Changes to an antibody Fv against a Nocardia YtkA-like protein

The target was a YtkA-like domain-containing protein from Nocardia: MVVSATSARHSVVLTASNLRVGTTTVELDVKDAQGQPAAPDQVRVEPVMAMMGHAIGAVVATPTEAGHFRAEGVALTMTGQWQITVTLVDRGGTDRLSVPVQVGT

The starting Fv, numbered sequentially along each chain, was: VH: EVQLQQSGPELVKPGASVKVSCKASGYTFTSDGIYWVKQSHGKSLEWIGYIRLKTGVTSYNQKFKGKATLTVDKSSSTAFMHLNSLTSEDSAVYYCARRSYEKDKLEAYWGQGTSVTVSS VL: DIVLTQSPASLAVSLGQRATISCKASQSLLLQTKEFLNWYQQKPGQPPKLLIYAGSNLASAIPARFSGSGSGTDFTLNIHPVQEEDAATYYCQQSRLTPLTFGGGTKLEIK

This is the structural model for those sequences.
Amino acid sequence: MVVSATSARHSVVLTASNLRVGTTTVELDVKDAQGQPAAPDQVRVEPVMAMMGHAIGAVVATPTEAGHFRAEGVALTMTGQWQITVTLVDRGGTDRLSVPVQVGT
Amino acid sequence: EVQLQQSGPELVKPGASVKVSCKASGYTFTSDGIYWVKQSHGKSLEWIGYIRLKTGVTSYNQKFKGKATLTVDKSSSTAFMHLNSLTSEDSAVYYCARRSYEKDKLEAYWGQGTSVTVSS
Amino acid sequence: DIVLTQSPASLAVSLGQRATISCKASQSLLLQTKEFLNWYQQKPGQPPKLLIYAGSNLASAIPARFSGSGSGTDFTLNIHPVQEEDAATYYCQQSRLTPLTFGGGTKLEIK
Repeated sequence: MVVSATSARHSVVLTASNLRVGTTTVELDVKDAQGQPAAPDQVRVEPVMAMMGHAIGAVVATPTEAGHFRAEGVALTMTGQWQITVTLVDRGGTDRLSVPVQVGT
Repeated sequence: EVQLQQSGPELVKPGASVKVSCKASGYTFTSDGIYWVKQSHGKSLEWIGYIRLKTGVTSYNQKFKGKATLTVDKSSSTAFMHLNSLTSEDSAVYYCARRSYEKDKLEAYWGQGTSVTVSS
Repeated sequence: DIVLTQSPASLAVSLGQRATISCKASQSLLLQTKEFLNWYQQKPGQPPKLLIYAGSNLASAIPARFSGSGSGTDFTLNIHPVQEEDAATYYCQQSRLTPLTFGGGTKLEIK
């Protein structure tokens, strides 16, 4: 599964290994407003299912190379509609993007 | 074992184009992409750009924007680099390399290189 | 662009001795807890081979006589004891920021 989101400051291409109840690995390609790979100081990935109160814990993604980040062990606890919130932190501030995903079958 | 097999040497005239292939074989991959490197005779290595095998996401060194185009055929696990409008300054050995991260361990695999010679 | 300056440009080392190669970056290669500096070996007619990643981690199947150290902007590759097969050119490479860049190389000869 491949999804993307864009803010005024960043664009993100997000890949998940699978979207079933359990844990998944989330990979991110992050670009700045100029389309260049970005190097934020921290990237957090948080699956959120607001109606069920299952916004449990962000995973800090590990940088792998310029513009690429990997978050292992991202928990998806129920089937249904989720938002994956990506938080990008650098010295200039915090940016947030969300992508909708469907979990289960 | 991960292997990268590049296409054979190219001898071409100025103004021509070439398409270098890089076929990946091996066991299951969950991340990362192919990056491309130019090595002119007697010189250091220059990064051209990369392409993610799974997403097709690219990033280019600005020096090579407009010169190089990176694509991927996901079904064959083959990455391509297209070089256009060739001049003698494009004569070099071109490498593809696959970088893979699992649990913060980097694995790097390089193709054998493709010699491109542009002769007047 | 992050410039990597290697020194020396070449060196000759006696068999069994220590070779020390420096790489200096124009800006810090640290992101979070990881140093984005790699070392490669290249022999004539061959592709580069990864020796060290993330500043100090030994790559798979690389002998322990290779070691990397340093942080931020100053990095060192050590080869001890030097063997005949270590004659090659060595490159540092950063992946902290695009464009990815390489050092100018250090040619090691066994005297």

All structures here were computed rather than measured, so every effect on binding is a prediction.

The first mutant, heavy D104N, was by the model's reckoning as good a binder as its parent, the starting design. Heavy Asp104 in CDR-H3 had only grazed target Thr62, and Asn made no lasting contact, while light Lys34 settled against Thr62. The charge appeared to matter little, and the change was not kept.

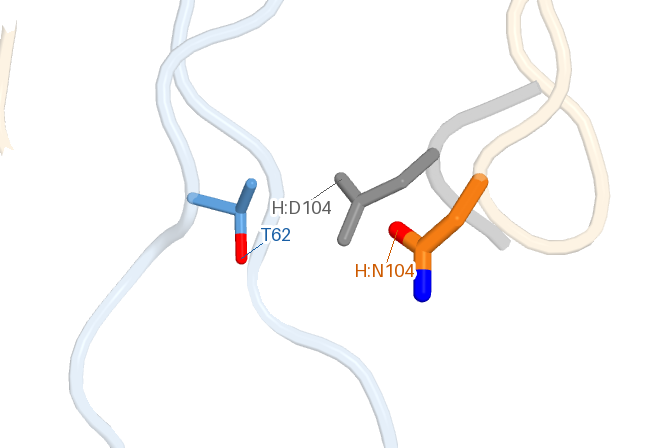
Heavy D104N beside target Thr62, with the old side chain gray, the new one orange and the target blue. These views use one predicted model apiece and draw its polar contacts as dashes; the description keeps to bonds found in a majority of the models.

With light Q32E and K34Y, the predicted grip on the target loosened greatly. In CDR-L1, Gln32 had hydrogen-bonded to the backbone of target Asp41 and Ala61, and Lys34 to that of target Pro63. Glu cannot donate hydrogen bonds as Gln does and might be repelled by Asp41, but the mutant could not be placed reliably, so the cause stayed uncertain.

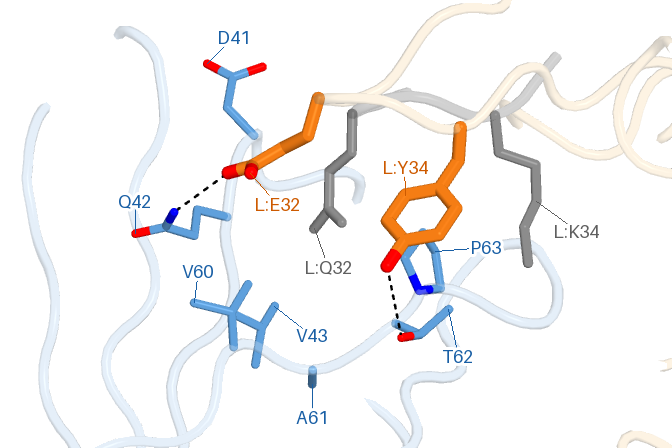
Light Q32E and K34Y near target Asp41, Ala61 and Pro63.

Carrying light K34H and R96K, the binder formed a predicted interaction that matched the parent's. His34 traded the hydrogen bond to target Pro63 for contact with target Thr62, suggesting that the bond was dispensable. In CDR-L3, Lys96 skimmed target Ala39 and Ala66 just as Arg had.

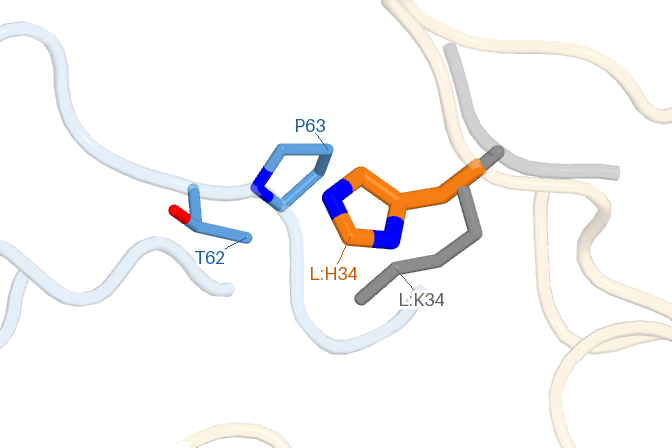
Light K34H beside target Thr62 and Pro63.

The model rated the mutant with heavy S59Y and Y101G a far weaker binder than the parent. Ser59 in CDR-H2 had rested against target Pro37, and Tyr101 in CDR-H3 against target Thr64. No dependable binding geometry emerged. Tyr may have crowded Pro37, or Gly may have removed a useful surface and made its loop too flexible.

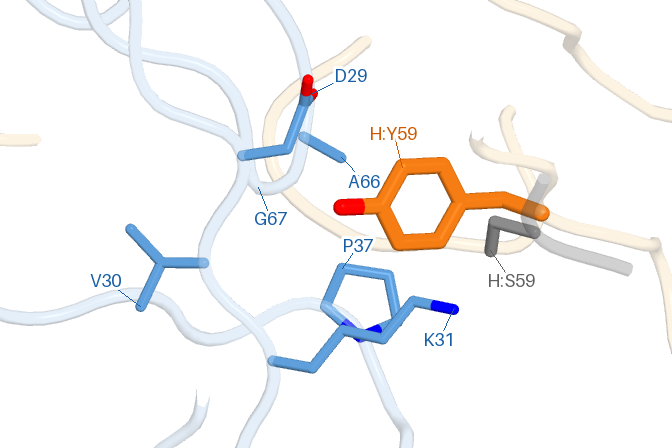
Heavy S59Y among target Asp29, Lys31, Pro37 and Ala66.

Heavy Y50F with Y101I loosened the computed grip. In CDR-H2, Phe50 lay against target His68, whereas Tyr had only brushed target Asp29 and Glu65. Heavy Ile101 still met target Thr64, and its backbone hydrogen-bonded to target Arg70. These contacts did not explain the decline.

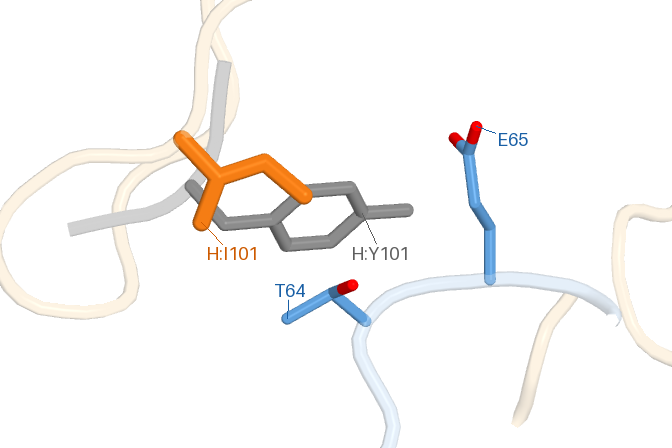
Heavy Y101I beside target Thr64 and Glu65.

With heavy T30P and light L31Q, the modelled interaction was stronger than the parent's. Thr30 in CDR-H1 had made no persistent contact, but Pro sat against target Thr15 and may also have stiffened the loop. Light Gln31 kept the contact that Leu had made with target Pro63. Neither change was tested alone, and both passed into the new parent.

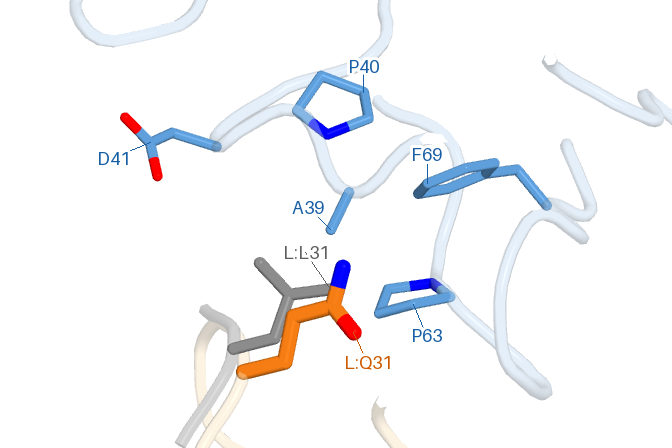
Light L31Q near target Pro40, Asp41 and Pro63.

Light S95G was predicted to bind as well as this parent. The hydrogen bond between this CDR-L3 position and target Ala66 ran from backbone to backbone, so Gly preserved it, and the Ser hydroxyl seemed unnecessary. The parent stayed as it was.

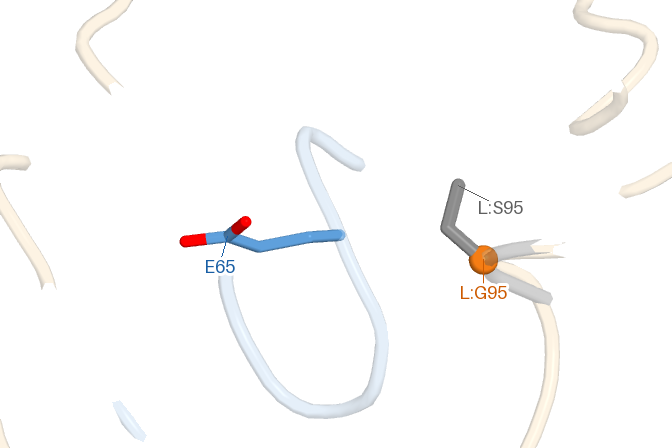
Light S95G beside target Glu65.

Light S95W, at the same position, slackened the predicted hold. Trp pressed against target Thr64 and Glu65, but the backbone bond to target Ala66 disappeared, as did the contact of light Phe36 with Thr64. The large ring probably displaced interactions worth more than those it added.

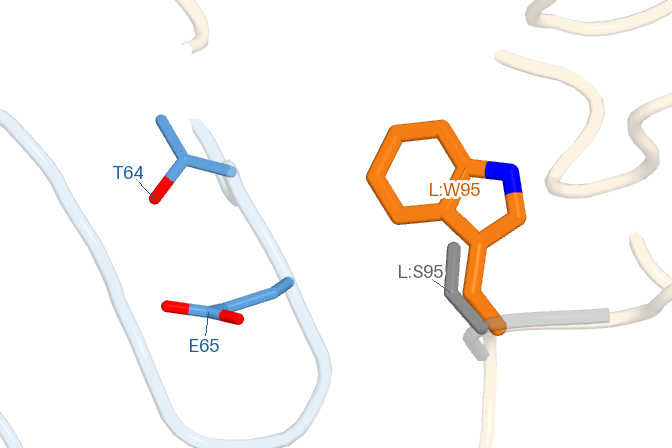
Light S95W beside target Thr64 and Glu65.

Bearing heavy Y35F and light L97Y, the Fv made a weaker computed interaction than the parent. In CDR-H1, Phe35 still touched target Glu65 but lacked the hydroxyl through which Tyr had hydrogen-bonded to it. Light Tyr97 met target Ala39 more fully than Leu had, and light Gln31 gained a bond to the backbone of target Pro40. Depriving the carboxylate of a partner was a plausible cost, though the pairing left that unproven.

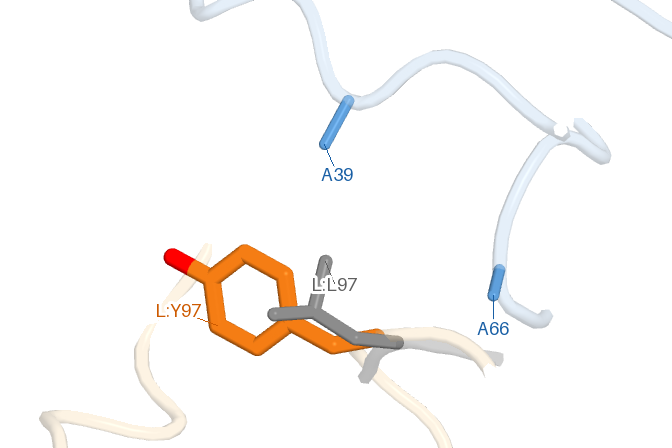
Light L97Y near target Ala39 and Ala66.

By the model's estimate, light S95I with R96F gave a weaker binder than the parent. Ile95 kept the backbone bond to target Ala66 and added contact with target Glu65, while Phe96, like Arg, hardly reached Ala66. Hydrogen bonds also appeared from heavy Lys103 to target Glu72 and from light Gln31 to target Pro40, so the contacts offered no clear reason for the loss.

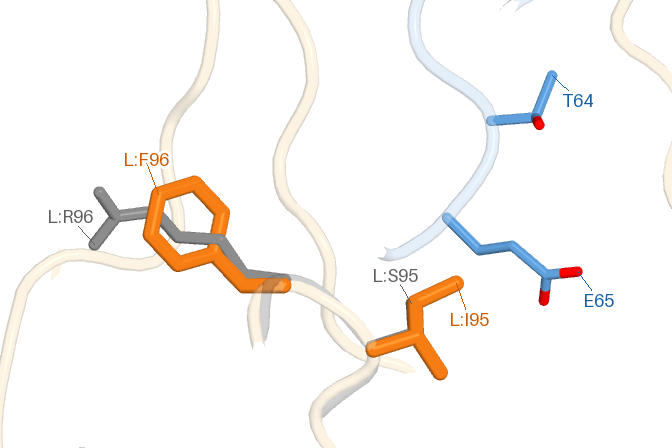
Light S95I and R96F near target Thr64 and Glu65.

Heavy T55S tightened the predicted grip and was carried forward. Thr55 in CDR-H2 had touched target Val2 and Val13, and Ser kept only Val2. However, heavy Ser31 gained contact with target Glu27, and heavy Arg52 formed a salt bridge with target Glu65. Removing a methyl group may have let the heavy-chain loops seat more comfortably.

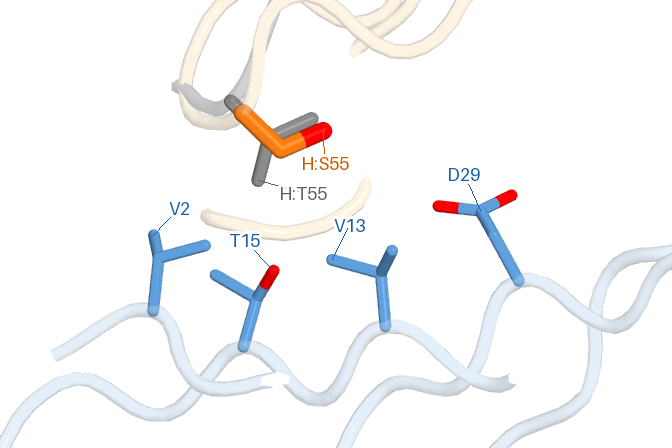
Heavy T55S among target Val2, Val13, Thr15 and Asp29.

With heavy Y101H and light S95G, the modelled interaction equalled that of the updated parent. His101 lost the bond Tyr had made to the backbone of target Thr64, but still lay against Thr64 and Glu65 and kept its own backbone bond to target Arg70. Gly95 again held target Ala66. Heavy Arg52 lost its links to target Glu65 and His68, while heavy Tyr50 picked up His68. A smaller aromatic ring apparently sufficed at heavy 101.

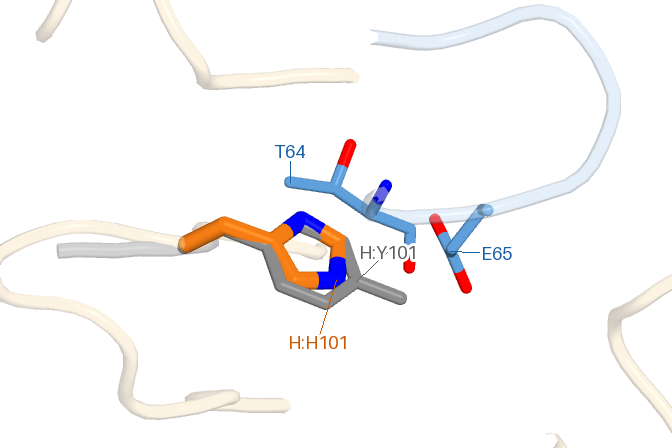
Heavy Y101H beside target Thr64 and Glu65.

The model judged the mutant with light F36Y and L97D a much weaker binder than the parent. Tyr36 in CDR-L1 hydrogen-bonded to the backbone of target Pro63, as light Lys34 ceased to, and gave up the contact Phe had made with target Glu65. Heavy Arg52 lost its bridge to Glu65, although light Ser95 gained contact there. Light Asp97 scarcely reached target Ala66. A poorly accommodated hydroxyl or an extra negative charge near an acidic surface could each have contributed.

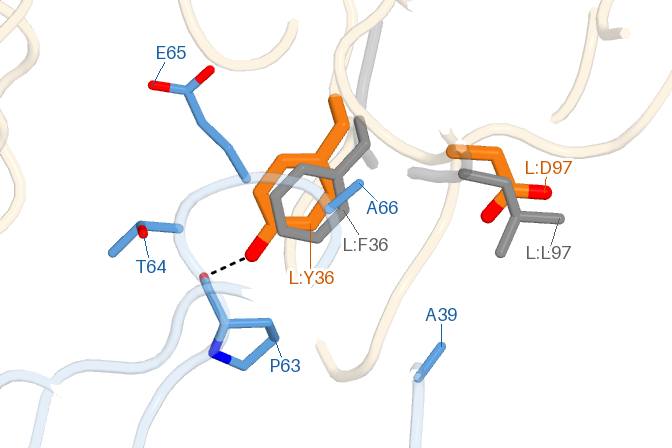
Light F36Y and L97D near target Ala39, Pro63, Glu65 and Ala66.

Under light K34R and S95P, the computed grip neither tightened nor loosened. Arg34 bonded to the backbone of target Pro63 as Lys had, and Pro95 retained the backbone bond to target Ala66. Since proline has no amide hydrogen, that bond presumably used the binder's carbonyl.

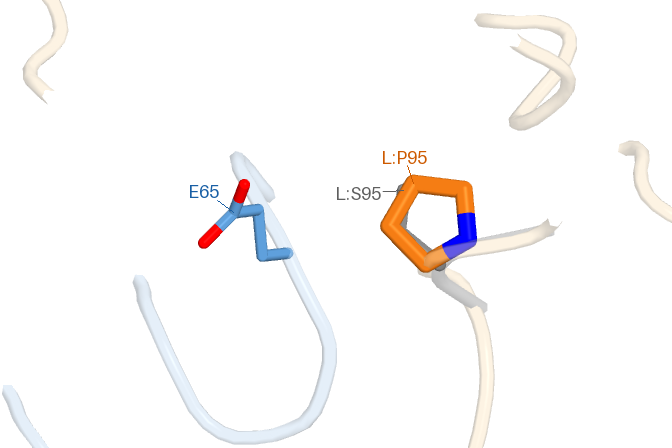
Light S95P beside target Glu65.

Carrying heavy Y50F alone, the binder had a predicted interaction on a par with the parent's. Phe replaced the glancing contacts of Tyr with a firmer one to target His68, while heavy Arg52 lost His68 and its bridge to target Glu65. This suggested that Y101I had been the costly half of the earlier pair, although the parent had changed since then.

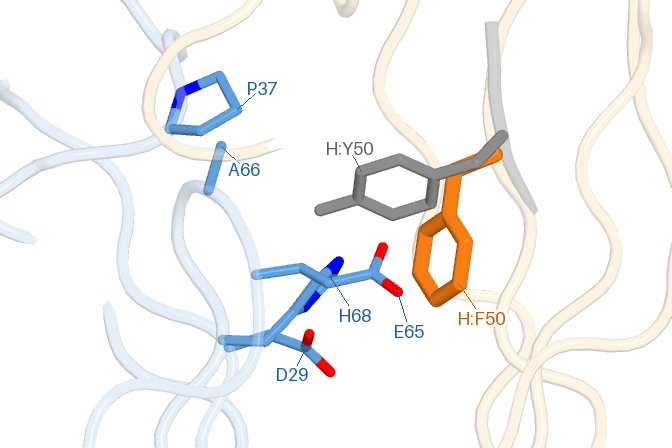
Heavy Y50F among target Asp29, Pro37, Glu65 and His68.

Heavy K54L with light L100Y was, in the model, a stronger binder than the parent, and replaced it. Leu54 in CDR-H2 leaned on target Thr15 as Lys had. In CDR-L3, Leu100 had only skirted target Ala66, whereas Tyr fitted against target Glu65 and Ala66 and hydrogen-bonded to the former's side chain and the latter's backbone. Heavy Tyr101 gave up its Glu65 contact and its bond to target Thr64. The new Tyr offered the more visible explanation, but its effect was not separated from that of K54L.

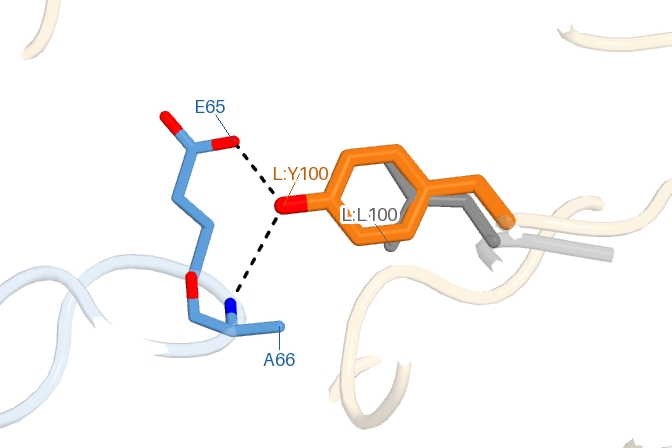
Light L100Y beside target Glu65 and Ala66.

Heavy D104N with light K34I left the predicted hold unchanged. Asn104 removed a negative charge close to target Glu72, Ile34 exchanged the hydrogen bond to target Pro63 for nonpolar contact, and heavy Arg52 gained a bond to target His68. Either these effects were small or they cancelled, and neither change was retained.

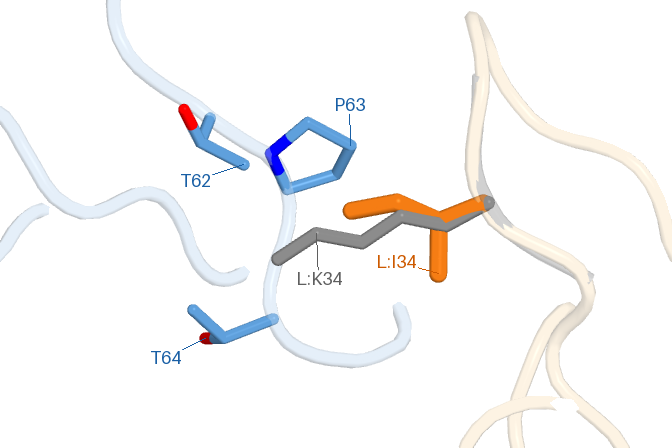
Light K34I near target Thr62, Pro63 and Thr64.

With heavy T58W and light T98F, the computed interaction was weaker than the parent's. Trp58 in CDR-H2 kept the backbone bond to target Lys31, but Phe98 in CDR-L3 only grazed target Pro37, on which Thr had rested. Heavy Ser59 gained contact with Pro37, while heavy Pro30 and Leu54 came away from target Thr15, and Pro30 from Ala16 too. The added bulk may have tilted the Fv off that edge of the site.

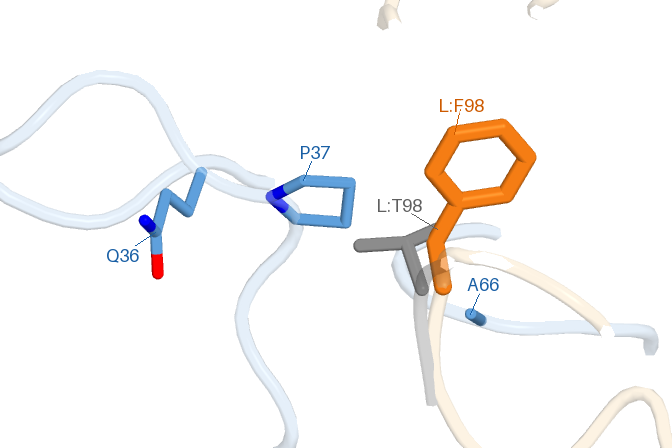
Light T98F near target Gln36, Pro37 and Ala66.

The best design combined heavy T30P, K54L and T55S with light L31Q and L100Y, and was predicted to bind far better than the start: VH: EVQLQQSGPELVKPGASVKVSCKASGYTFPSDGIYWVKQSHGKSLEWIGYIRLLSGVTSYNQKFKGKATLTVDKSSSTAFMHLNSLTSEDSAVYYCARRSYEKDKLEAYWGQGTSVTVSS VL: DIVLTQSPASLAVSLGQRATISCKASQSLLQQTKEFLNWYQQKPGQPPKLLIYAGSNLASAIPARFSGSGSGTDFTLNIHPVQEEDAATYYCQQSRLTPYTFGGGTKLEIK

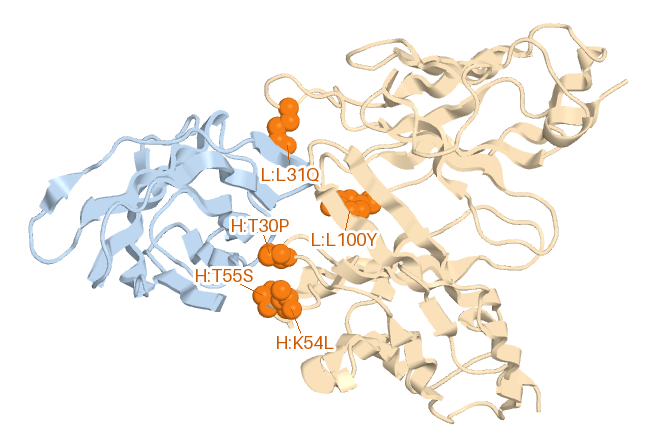
The final complex, with the target pale blue, the binder pale orange and the side chains that differ from the start as orange spheres.

Overall, the predictions favored a binder that enclosed the target stretch from Pro63 to Ala66 with aromatic rings and hydrogen-bond donors. In the confidently modelled final complex, target Glu65 took hydrogen bonds from heavy Tyr35 and light Tyr100. Heavy Arg52 formed salt bridges with target Asp29 and Glu65, though the latter was sometimes lost without penalty. Light Gln31, Gln32 and Phe36 gathered around target Pro63, with Gln32 also bonding to the backbone of target Asp41. Heavy 101 was best served by a ring, Tyr or His, against target Thr64.

Along target Val2, Thr15 and Ala16, the favored heavy-chain combination was Pro30, Leu54 and a small Ser55, of which only Ser55 was shown to help alone. Light 95 held target Ala66 through its backbone and accepted compact Ser, Gly or Pro. Light 34 tolerated His, Arg and Ile, heavy 50 tolerated Phe, and heavy 104 tolerated Asn, all without predicted gain.

The predictions argued directly against Trp at light 95. Less certainly, because the changes came in pairs, they disfavored Ile there, acidic residues at light 32 and 97, Phe at heavy 35, Tyr at light 36, Gly or Ile at heavy 101, and new aromatic bulk at heavy 58 and 59 or light 34 and 96 to 98.